A phenylalanine in a surface loop is the landmark of this site on a HicA family toxin, part of a type II toxin-antitoxin system from Bacillota. The binder is an antibody Fv. Its complexes with the target are modeled, and every binding outcome is a prediction rather than a measurement.

Target sequence: MTPKAMVRLLENNGFFIVDQRGSHCKLKNPFTGRQTIVPMQNRDLACGTERVILKQAGIKQVKEKGKTLC

Starting design: VH: QVQLQQPGAELVKPGASVRLSCKASGYTFTSKVMYWVRQRPGQGLQSIGGIMVLTEEKNFNERFKTKATLTVDKSSSIAYLQLNSLTSEDSAVYYCTRLVISSDSLWLDYWGQGTLVTVSA VL: DIQMTQTTSSLSASLGDRVTISCRASQDISNKINWYQQKPDGTVKLLIYYASKLQSGVSSRFSGSGSGTDYSLTIKNLEQEDIATYFCQQDKTVNLTFGGGTKLEIK

A model of the two together, with the target as the first chain:
């Protein structure tokens, strides 16, 4: 998925942008205390990067049209 | 119109467990945290913890980590608080309440009417 | 844990009065404080969040103020329906803690 789509996904899961410096966007969930960083690049996130972001956010599996991403 | 509906009372024996329900209506159940607060007779309000309904992640006051279990049924819009190994000190009114999350604040904007739990032999 | 102290446990006032209920935090909470009303029948509602923001549907007779460790709730033009116990609660940490409450009676 795109970096912007990942940020939207995180915002829908209770995360808020707390810092945006250079090519990186940091988000935090005030209830769980989790935080993660999304690289704001002009291409889709690598599969490994998506997995790390979702793991740090505590989001188990993300499906698009019934399929698991990564 | 946001409503949190709780049963009025539960009578339980020492050593038993009880599961308290909280039926939410009037909003998107998965968009908020469901939070639980207790009040023992003649005492103030005491936080138990909450569950982020969408992800089912929980945050407990340390005192309640082993005493309490939080679950949700997303399809029915019901949150549950289970209390284990009950003693007379667990006799209290138990409130469910909706926790609103913003970037810089957390607040409890709507409350159920409370369930009176009485633990007696 | 952040302790919230309401030194006045009960308070008596007349209809039409202006009353102020105080709350002190054990550390700076940066306006992360909310105020609740508990009626004698046990019903609880939010009055004020983020120190001074009025919850929708709550009378403008209620206001919140303060900073740092010291906060207060003010009720103007006291009415019979204001008979209740008032609680402050901090949200500086996710371990939400409440003050002991201030019971308001009308003489």
């Amino acid at each position: 998925m795109t970096p912007k789509a990942m940020v939207r996904l995180l915002e829908n899961n209770g995360f808020f942008i707390v810092d945006q410096r250079g090519s990186h966007c940091k988000l935090k969930n005030p209830f769980t205390g989790r935080q993660t960083i999304v690289p704001m690049q002009n291409r889709d996130l690598a599969c490994g990067t998506e997995r790390v972001i979702l793991k740090q956010a505590g989001i188990k599996q993300v499906k698009e049209k019934g399929k698991t991403l990564c | 119109q946001v409503q949190l509906q709780q049963p009025g009372a539960e009578l339980v024996k020492p050593g038993a467990s009880v599961r308290l329900s909280c039926k939410a209506s009037g909003y998107t159940f998965t968009s908020k945290v469901m939070y639980w607060v207790r009040q023992r007779p003649g005492q103030g309000l005491q936080s138990i913890g909450g569950i982020m309904v969408l992800t089912e992640e929980k945050n407990f006051n340390e005192r309640f980590k082993t005493k309490a279990t939080l679950t949700v049924d997303k399809s029915s819009s019901i949150a549950y608080l289970q209390l284990n190994s009950l003693t007379s000190e667990d006799s209290a009114v138990y409130y469910c309440t909706r926790l609103v999350i913003s970037s810089d604040s957390l607040w409890l904007d709507y409350w159920g009417q409370g369930t009176l739990v009485t633990v007696s032999a | 844990d952040i302790q919230m102290t309401q030194t006045t446990s009960s308070l008596s006032a007349s209809l039409g009065d202006r009353v102020t209920i105080s709350c002190r935090a054990s550390q700076d909470i940066s306006n992360k404080i909310n105020w609740y009303q508990q009626k004698p029948d046990g019903t609880v509602k939010l009055l004020i969040y983020y120190a001074s923001k009025l919850q929708s549907g709550v009378s403008s007779r209620f206001s919140g103020s303060g900073s740092g460790t010291d906060y207060s709730l003010t009720i103007k033009n006291l009415e019979q329906e204001d008979i209740a116990t008032y609680f402050c609660q901090q949200d500086k940490t996710v371990n939400l803690t409440f003050g002991g409450g201030t019971k308001l009676e009308i003489k």

Numbering is sequential along each chain, with no antibody scheme applied. At the start, target Phe31 is surrounded by heavy-chain Val33, Tyr35, Met52, Asn59, Leu99 and Ile101 and light-chain Val94. Each design is built from and compared with the reference, the best design so far.

## Design 1: heavy-chain Glu57

Relative to the reference, Glu57 to Tyr weakens the predicted association. In CDR-H2, the glutamate lies against target Thr32 and forms a salt bridge with target Arg34. Tyrosine touches target Phe31 and Thr32 in a shifted pose, and its ring apparently does not repay the lost charge pair.

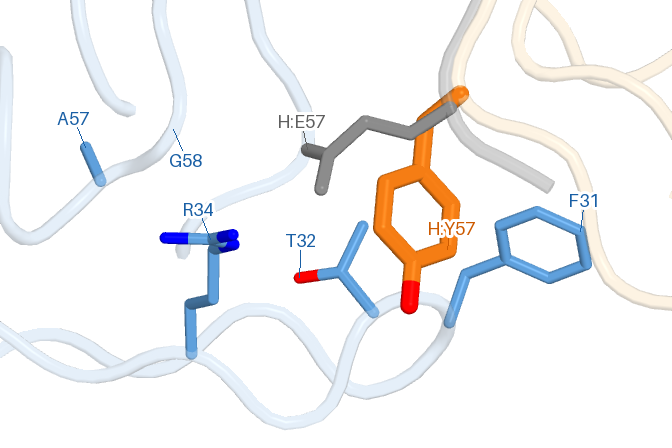
Heavy-chain Glu57 to Tyr, with the old side chain gray, the new one orange, and target residues including Phe31, Thr32 and Arg34 blue. Dashes in these pictures mark polar contacts in a single prediction; the text follows the consensus of the predictions, so the two can differ.

## Design 2: heavy-chain Leu54

Consider Leu54 to Val: the predicted affinity is raised. Both side chains rest on target Asn13, while nearby in CDR-H2, Met52 gains contact with target Asn29. The shorter valine may let the loop settle closer. This design becomes the reference.

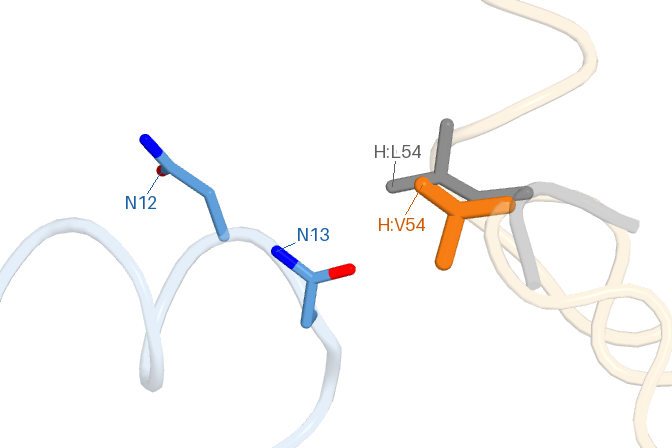
Heavy-chain Leu54 to Val, beside target Asn12 and Asn13.

## Design 3: heavy-chain Lys32

Lys32 to His makes the modeled interaction neither stronger nor weaker. Neither residue at this CDR-H1 position keeps a lasting contact with the target, which probably explains the indifference. Lysine stays.

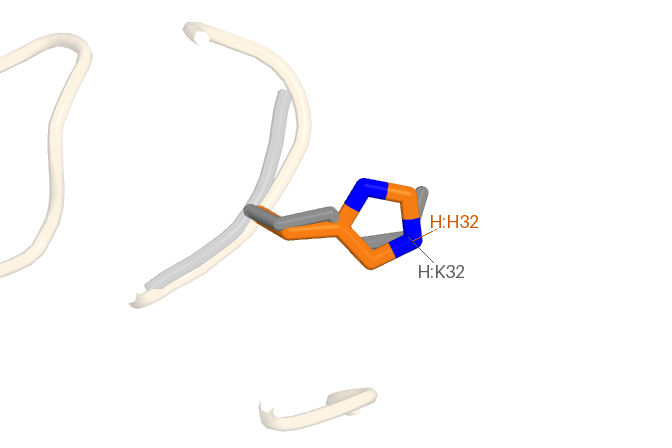
Heavy-chain Lys32 to His, with no target residue near enough to draw.

## Design 4: heavy-chain Ser102

There is reason to expect that Ser102 to Asp makes binding weaker. The CDR-H3 serine grazes target Phe16 and Pro30, whereas aspartate holds no contact, and heavy-chain Ile101 loses target Phe31. A carboxylate is costly to strip of water and may sit poorly beside this nonpolar patch. Serine is retained.

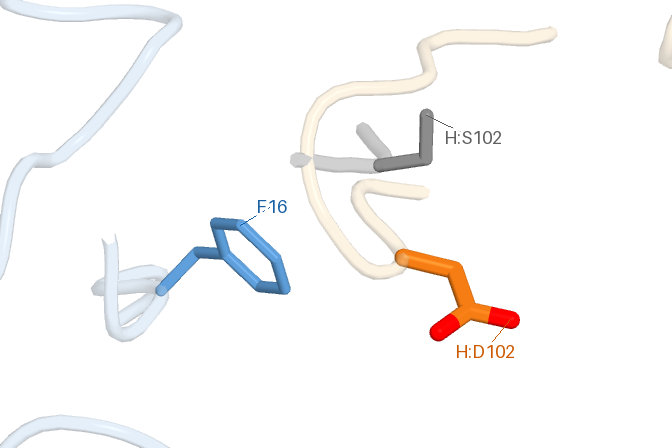
Heavy-chain Ser102 to Asp, near target Phe16.

## Design 5: heavy-chain Val33, Val54 and Glu57

The predicted verdict on Val33 to Trp, Val54 to Leu and Glu57 to Ser together is much worsened binding. In the reference, Val33 meets target Phe31, Val54 meets target Asn13, and Glu57 pairs with target Arg34. The variant cannot be placed reliably, so its contacts are unknown. Tryptophan may crowd the target's ring, but no single mutation can be blamed, and none is kept.

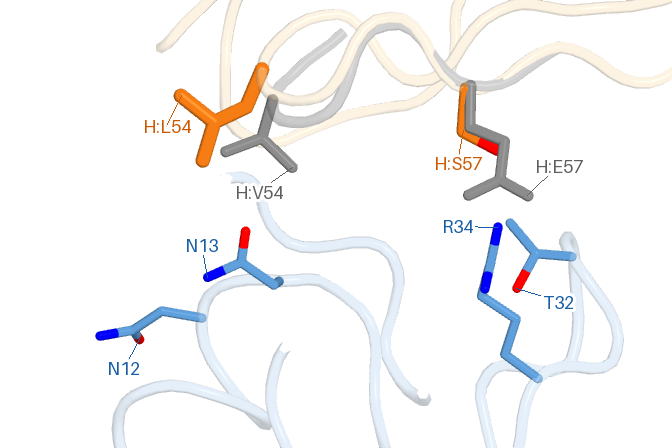
Heavy-chain Glu57 to Ser and Val54 to Leu, overlaid on the earlier pose near target Asn12, Asn13, Thr32 and Arg34.

## Design 6: heavy-chain Glu57

For predicted binding, Glu57 to Tyr, now alongside heavy-chain Val54, is detrimental. The pose shifts, and contacts with target Thr32 and Arg34 give way to one with Phe31. Heavy-chain Met52 trades target Asn29 and Phe31 for Gly14 and Phe16, heavy-chain Val54 leaves target Asn13, and a backbone hydrogen bond joins heavy-chain Ser102 to target Lys28. These gains seem not to offset the losses, which again include the salt bridge. The reference stands.

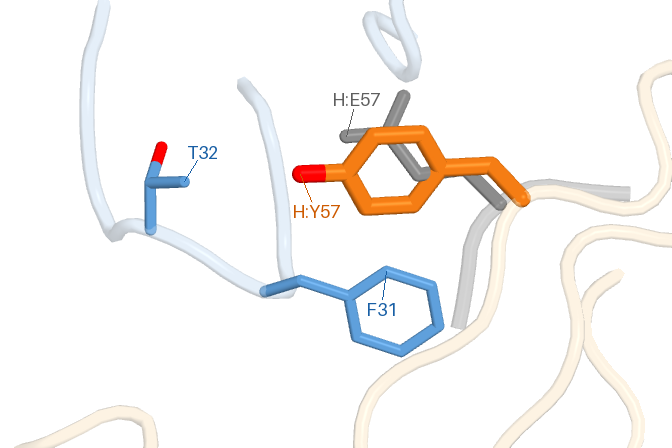
Heavy-chain Glu57 to Tyr near target Phe31 and Thr32, with the old binder overlaid on the new pose.

## Design 7: heavy-chain Gly50

Relative to the reference, Gly50 to Phe greatly weakens the predicted association. This CDR-H2 glycine only brushes target Phe31, and the variant finds no dependable pose. Having no side chain, glycine probably leaves room that the target's ring needs and a second ring would fill. Glycine stays.

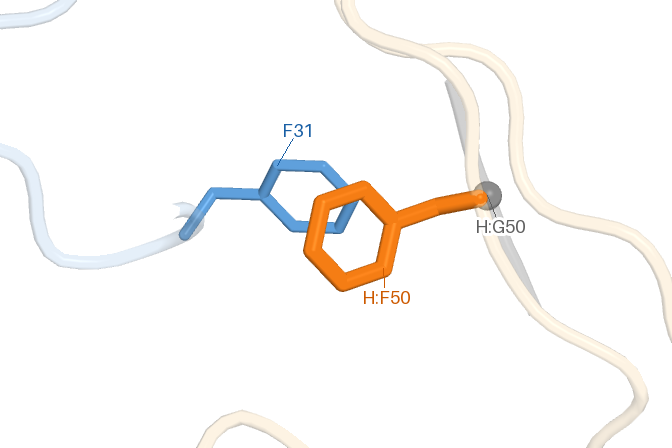
Heavy-chain Gly50 to Phe, overlaid on the earlier pose beside target Phe31.

## Design 8: heavy-chain Thr55, Ile101 and Ser103

Consider Thr55 to Asn, Ile101 to Val and Ser103 to Ala together: the computed affinity is raised. Position 55 remains peripheral, skimming target Asn12, Asn13 and Gly14 in place of Asn13 and Gly58. In CDR-H3, Val101 keeps target Phe16 and Pro30 but releases Phe31, and position 103 moves from target Phe16 to Val18.

The whole pose shifts. Heavy-chain Val33 gains target Phe16, and heavy-chain Met52 exchanges target Asn29 for Gly14 and Pro30. Heavy-chain Val54 and Glu57 leave target Asn13 and Thr32, respectively. Packing thus migrates from polar toward nonpolar residues, a plausible source of the gain, although the mutations cannot be credited separately. All three enter the reference.

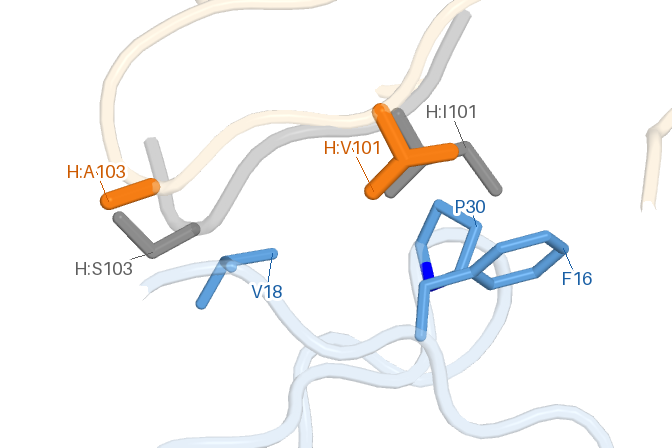
Heavy-chain Ile101 to Val and Ser103 to Ala near target Phe16, Val18 and Pro30, with the old binder overlaid on the new pose.

## Design 9: heavy-chain Ile51

Ile51 to Val makes the predicted interaction neither stronger nor weaker. Either residue at this CDR-H2 position makes only glancing contact with target Phe31, so the extra carbon seems to contribute little. Isoleucine remains.

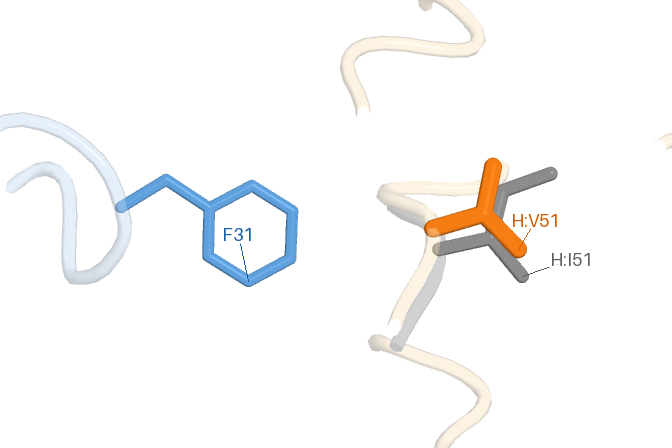
Heavy-chain Ile51 to Val, near target Phe31.

## Design 10: heavy-chain Glu57

There is reason to expect that Glu57 to Gln leaves binding about the same. In the current pose, glutamate hydrogen-bonds to target Asn29 and leans on target Phe31, and glutamine does likewise. Hydrogen bonding now appears to matter more here than charge. The reference keeps glutamate.

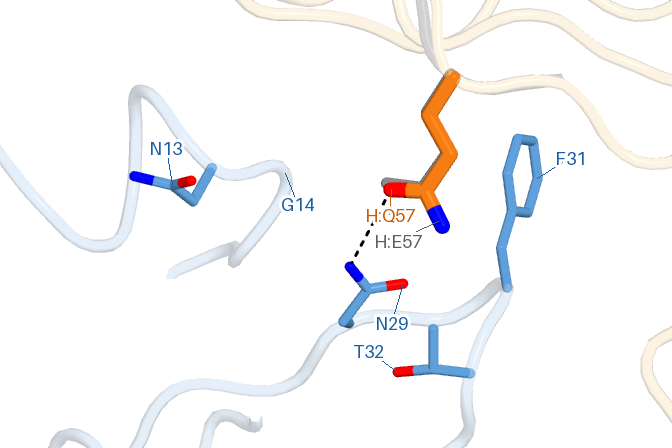
Heavy-chain Glu57 to Gln, with target residues including Asn29, Phe31 and Thr32.

## Design 11: heavy-chain Met52

The predicted verdict on Met52 to Ile is greatly improved binding. Both residues pack against target Gly14, Phe16, Pro30 and Phe31, so the contacts alone do not explain the gain. Isoleucine, branched at its beta carbon and less flexible than methionine, may fit this nonpolar surface with less loss of freedom. It is carried forward.

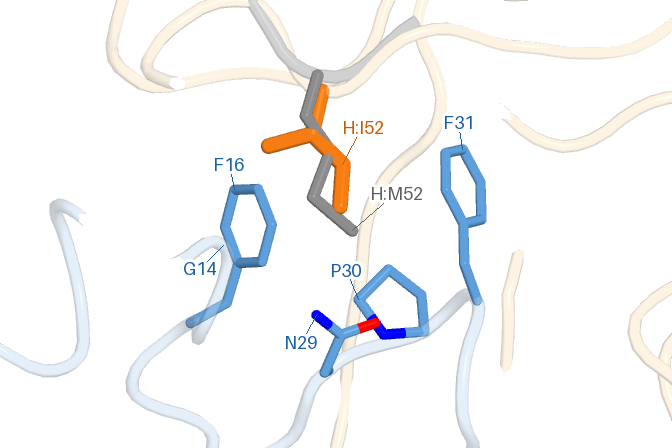
Heavy-chain Met52 to Ile, among target Gly14, Phe16, Asn29, Pro30 and Phe31.

## Design 12: heavy-chain Val33, Ile51 and Ile52

For predicted binding, the combination of Val33 to Arg, Ile51 to Phe and Ile52 to Leu is severely detrimental. In the reference, Val33 and Ile52 both press on target Phe16 and Phe31, while Ile51 scarcely reaches the latter. No trustworthy pose emerges for the variant. A long, charged arginine could disrupt this nonpolar cluster, but its effect is not isolated. The set is dropped.

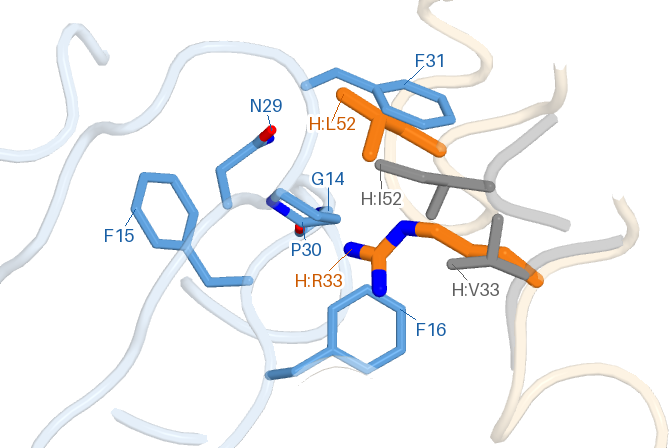
Heavy-chain Ile52 to Leu and Val33 to Arg, overlaid on the earlier pose near target Gly14, Phe16, Pro30 and Phe31.

## Design 13: heavy-chain Ile52

Relative to the reference, Ile52 to Leu alone weakens the modeled association. Leucine still reaches target Gly14, Phe16, Pro30 and Phe31, leaving the loss unexplained by contacts. Because the two residues are isomers, shape is the likely cause: leucine, like methionine, lacks the beta branch. Isoleucine stays.

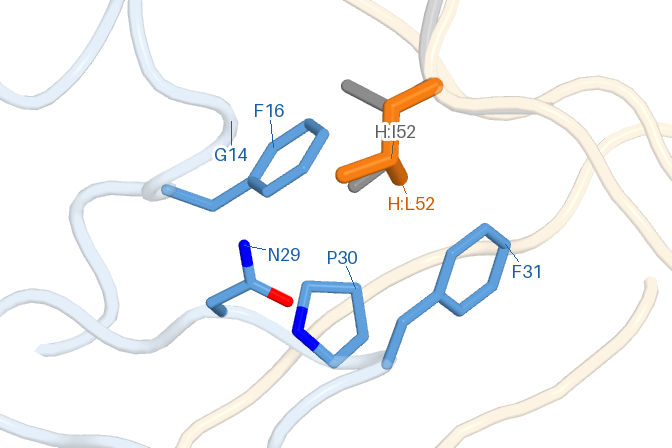
Heavy-chain Ile52 to Leu, among target Gly14, Phe16, Asn29, Pro30 and Phe31.

## Design 14: heavy-chain Asn55 and Ala103, light-chain Val94

Consider heavy-chain Asn55 to Thr and Ala103 to Tyr with light-chain Val94 to Phe: the predicted affinity is sharply lowered. Thr55 firms up a faint contact with target Asn12 and Asn13. Tyr103 keeps target Val18, adds Lys26 and Gln35, and makes backbone hydrogen bonds with target Lys28 and Gln35. In CDR-L3, Phe94 reaches target Pro30 as well as Phe31. These added contacts do not account for the result, though the larger rings may strain the fit. None of the mutations is kept.

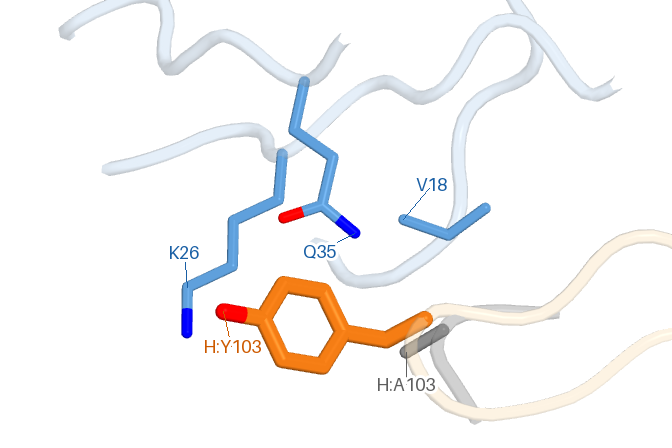
Heavy-chain Ala103 to Tyr, beside target Val18, Lys26 and Gln35.

## Design 15: heavy-chain Val100, Val101 and Ala103

Together, Val100 to Ile, Val101 to Ile and Ala103 to Pro make the predicted interaction much weaker. Position 100 has no stable contact before or after, Ile101 regains target Phe31, and Pro103 meets target Phe16 instead of Val18. As the pose shifts, heavy-chain Tyr35 gains target Phe31, and heavy-chain Val54 and Asn55 engage target Asn13, the latter by a hydrogen bond. However, heavy-chain Val33 and Ile52 both lose target Phe16, and Ile52 also loses target Gly14. That lost packing may be the cost, whichever mutation causes it. The reference is unchanged.

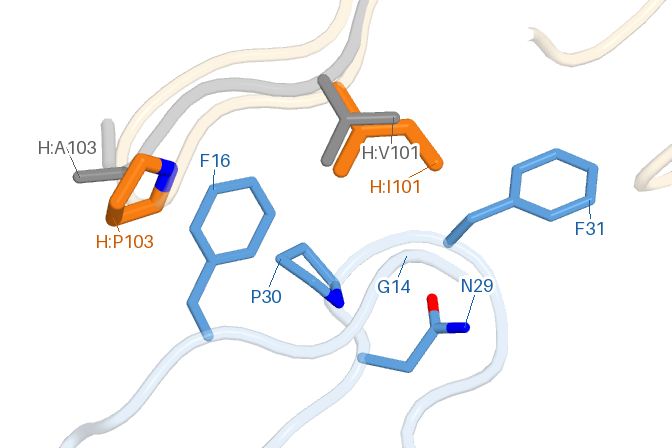
Heavy-chain Val101 to Ile and Ala103 to Pro near target Gly14, Phe16, Pro30 and Phe31, with the old binder overlaid on the new pose.

## What the target favors

Design 11 is the best overall and is predicted to bind far better than the start, with a confidently modeled interface. It carries heavy-chain Met52 to Ile, Leu54 to Val, Thr55 to Asn, Ile101 to Val and Ser103 to Ala.

Final design: VH: QVQLQQPGAELVKPGASVRLSCKASGYTFTSKVMYWVRQRPGQGLQSIGGIIVVNEEKNFNERFKTKATLTVDKSSSIAYLQLNSLTSEDSAVYYCTRLVVSADSLWLDYWGQGTLVTVSA VL: DIQMTQTTSSLSASLGDRVTISCRASQDISNKINWYQQKPDGTVKLLIYYASKLQSGVSSRFSGSGSGTDYSLTIKNLEQEDIATYFCQQDKTVNLTFGGGTKLEIK

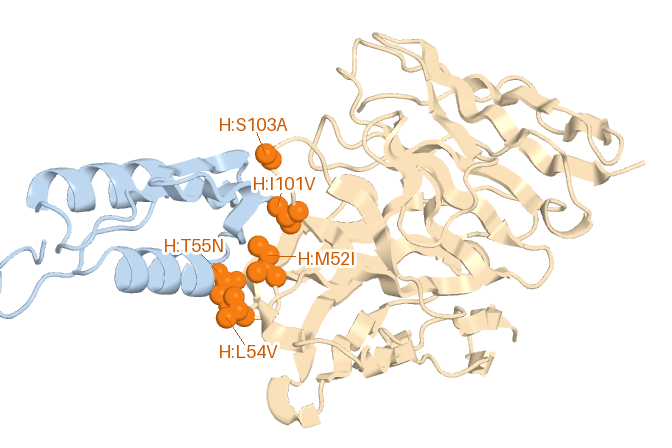
The final complex, with the target pale blue, the binder pale orange, and side chains that differ from the start as orange spheres.

The predictions favor compact nonpolar side chains over target Phe16, Pro30 and Phe31. Heavy-chain Ile52, preferred to methionine and leucine, spans this patch, supported by heavy-chain Val33, Val101 and Leu106. Heavy-chain Asn59 and light-chain Val94 flank target Phe31. At the edges, heavy-chain Val54 meets target Asn12 and heavy-chain Ala103 meets target Val18, although the choices at heavy-chain positions 55, 101 and 103 are supported only as a group. Heavy-chain position 57 suits glutamate or glutamine, either of which hydrogen-bonds to target Asn29.

In the heavy chain, the predictions disfavor phenylalanine at 50, tyrosine at 57 and aspartate at 102, as well as the combinations that put large residues at 33 or 103. On this surface they favor a close match of shape over additional bulk.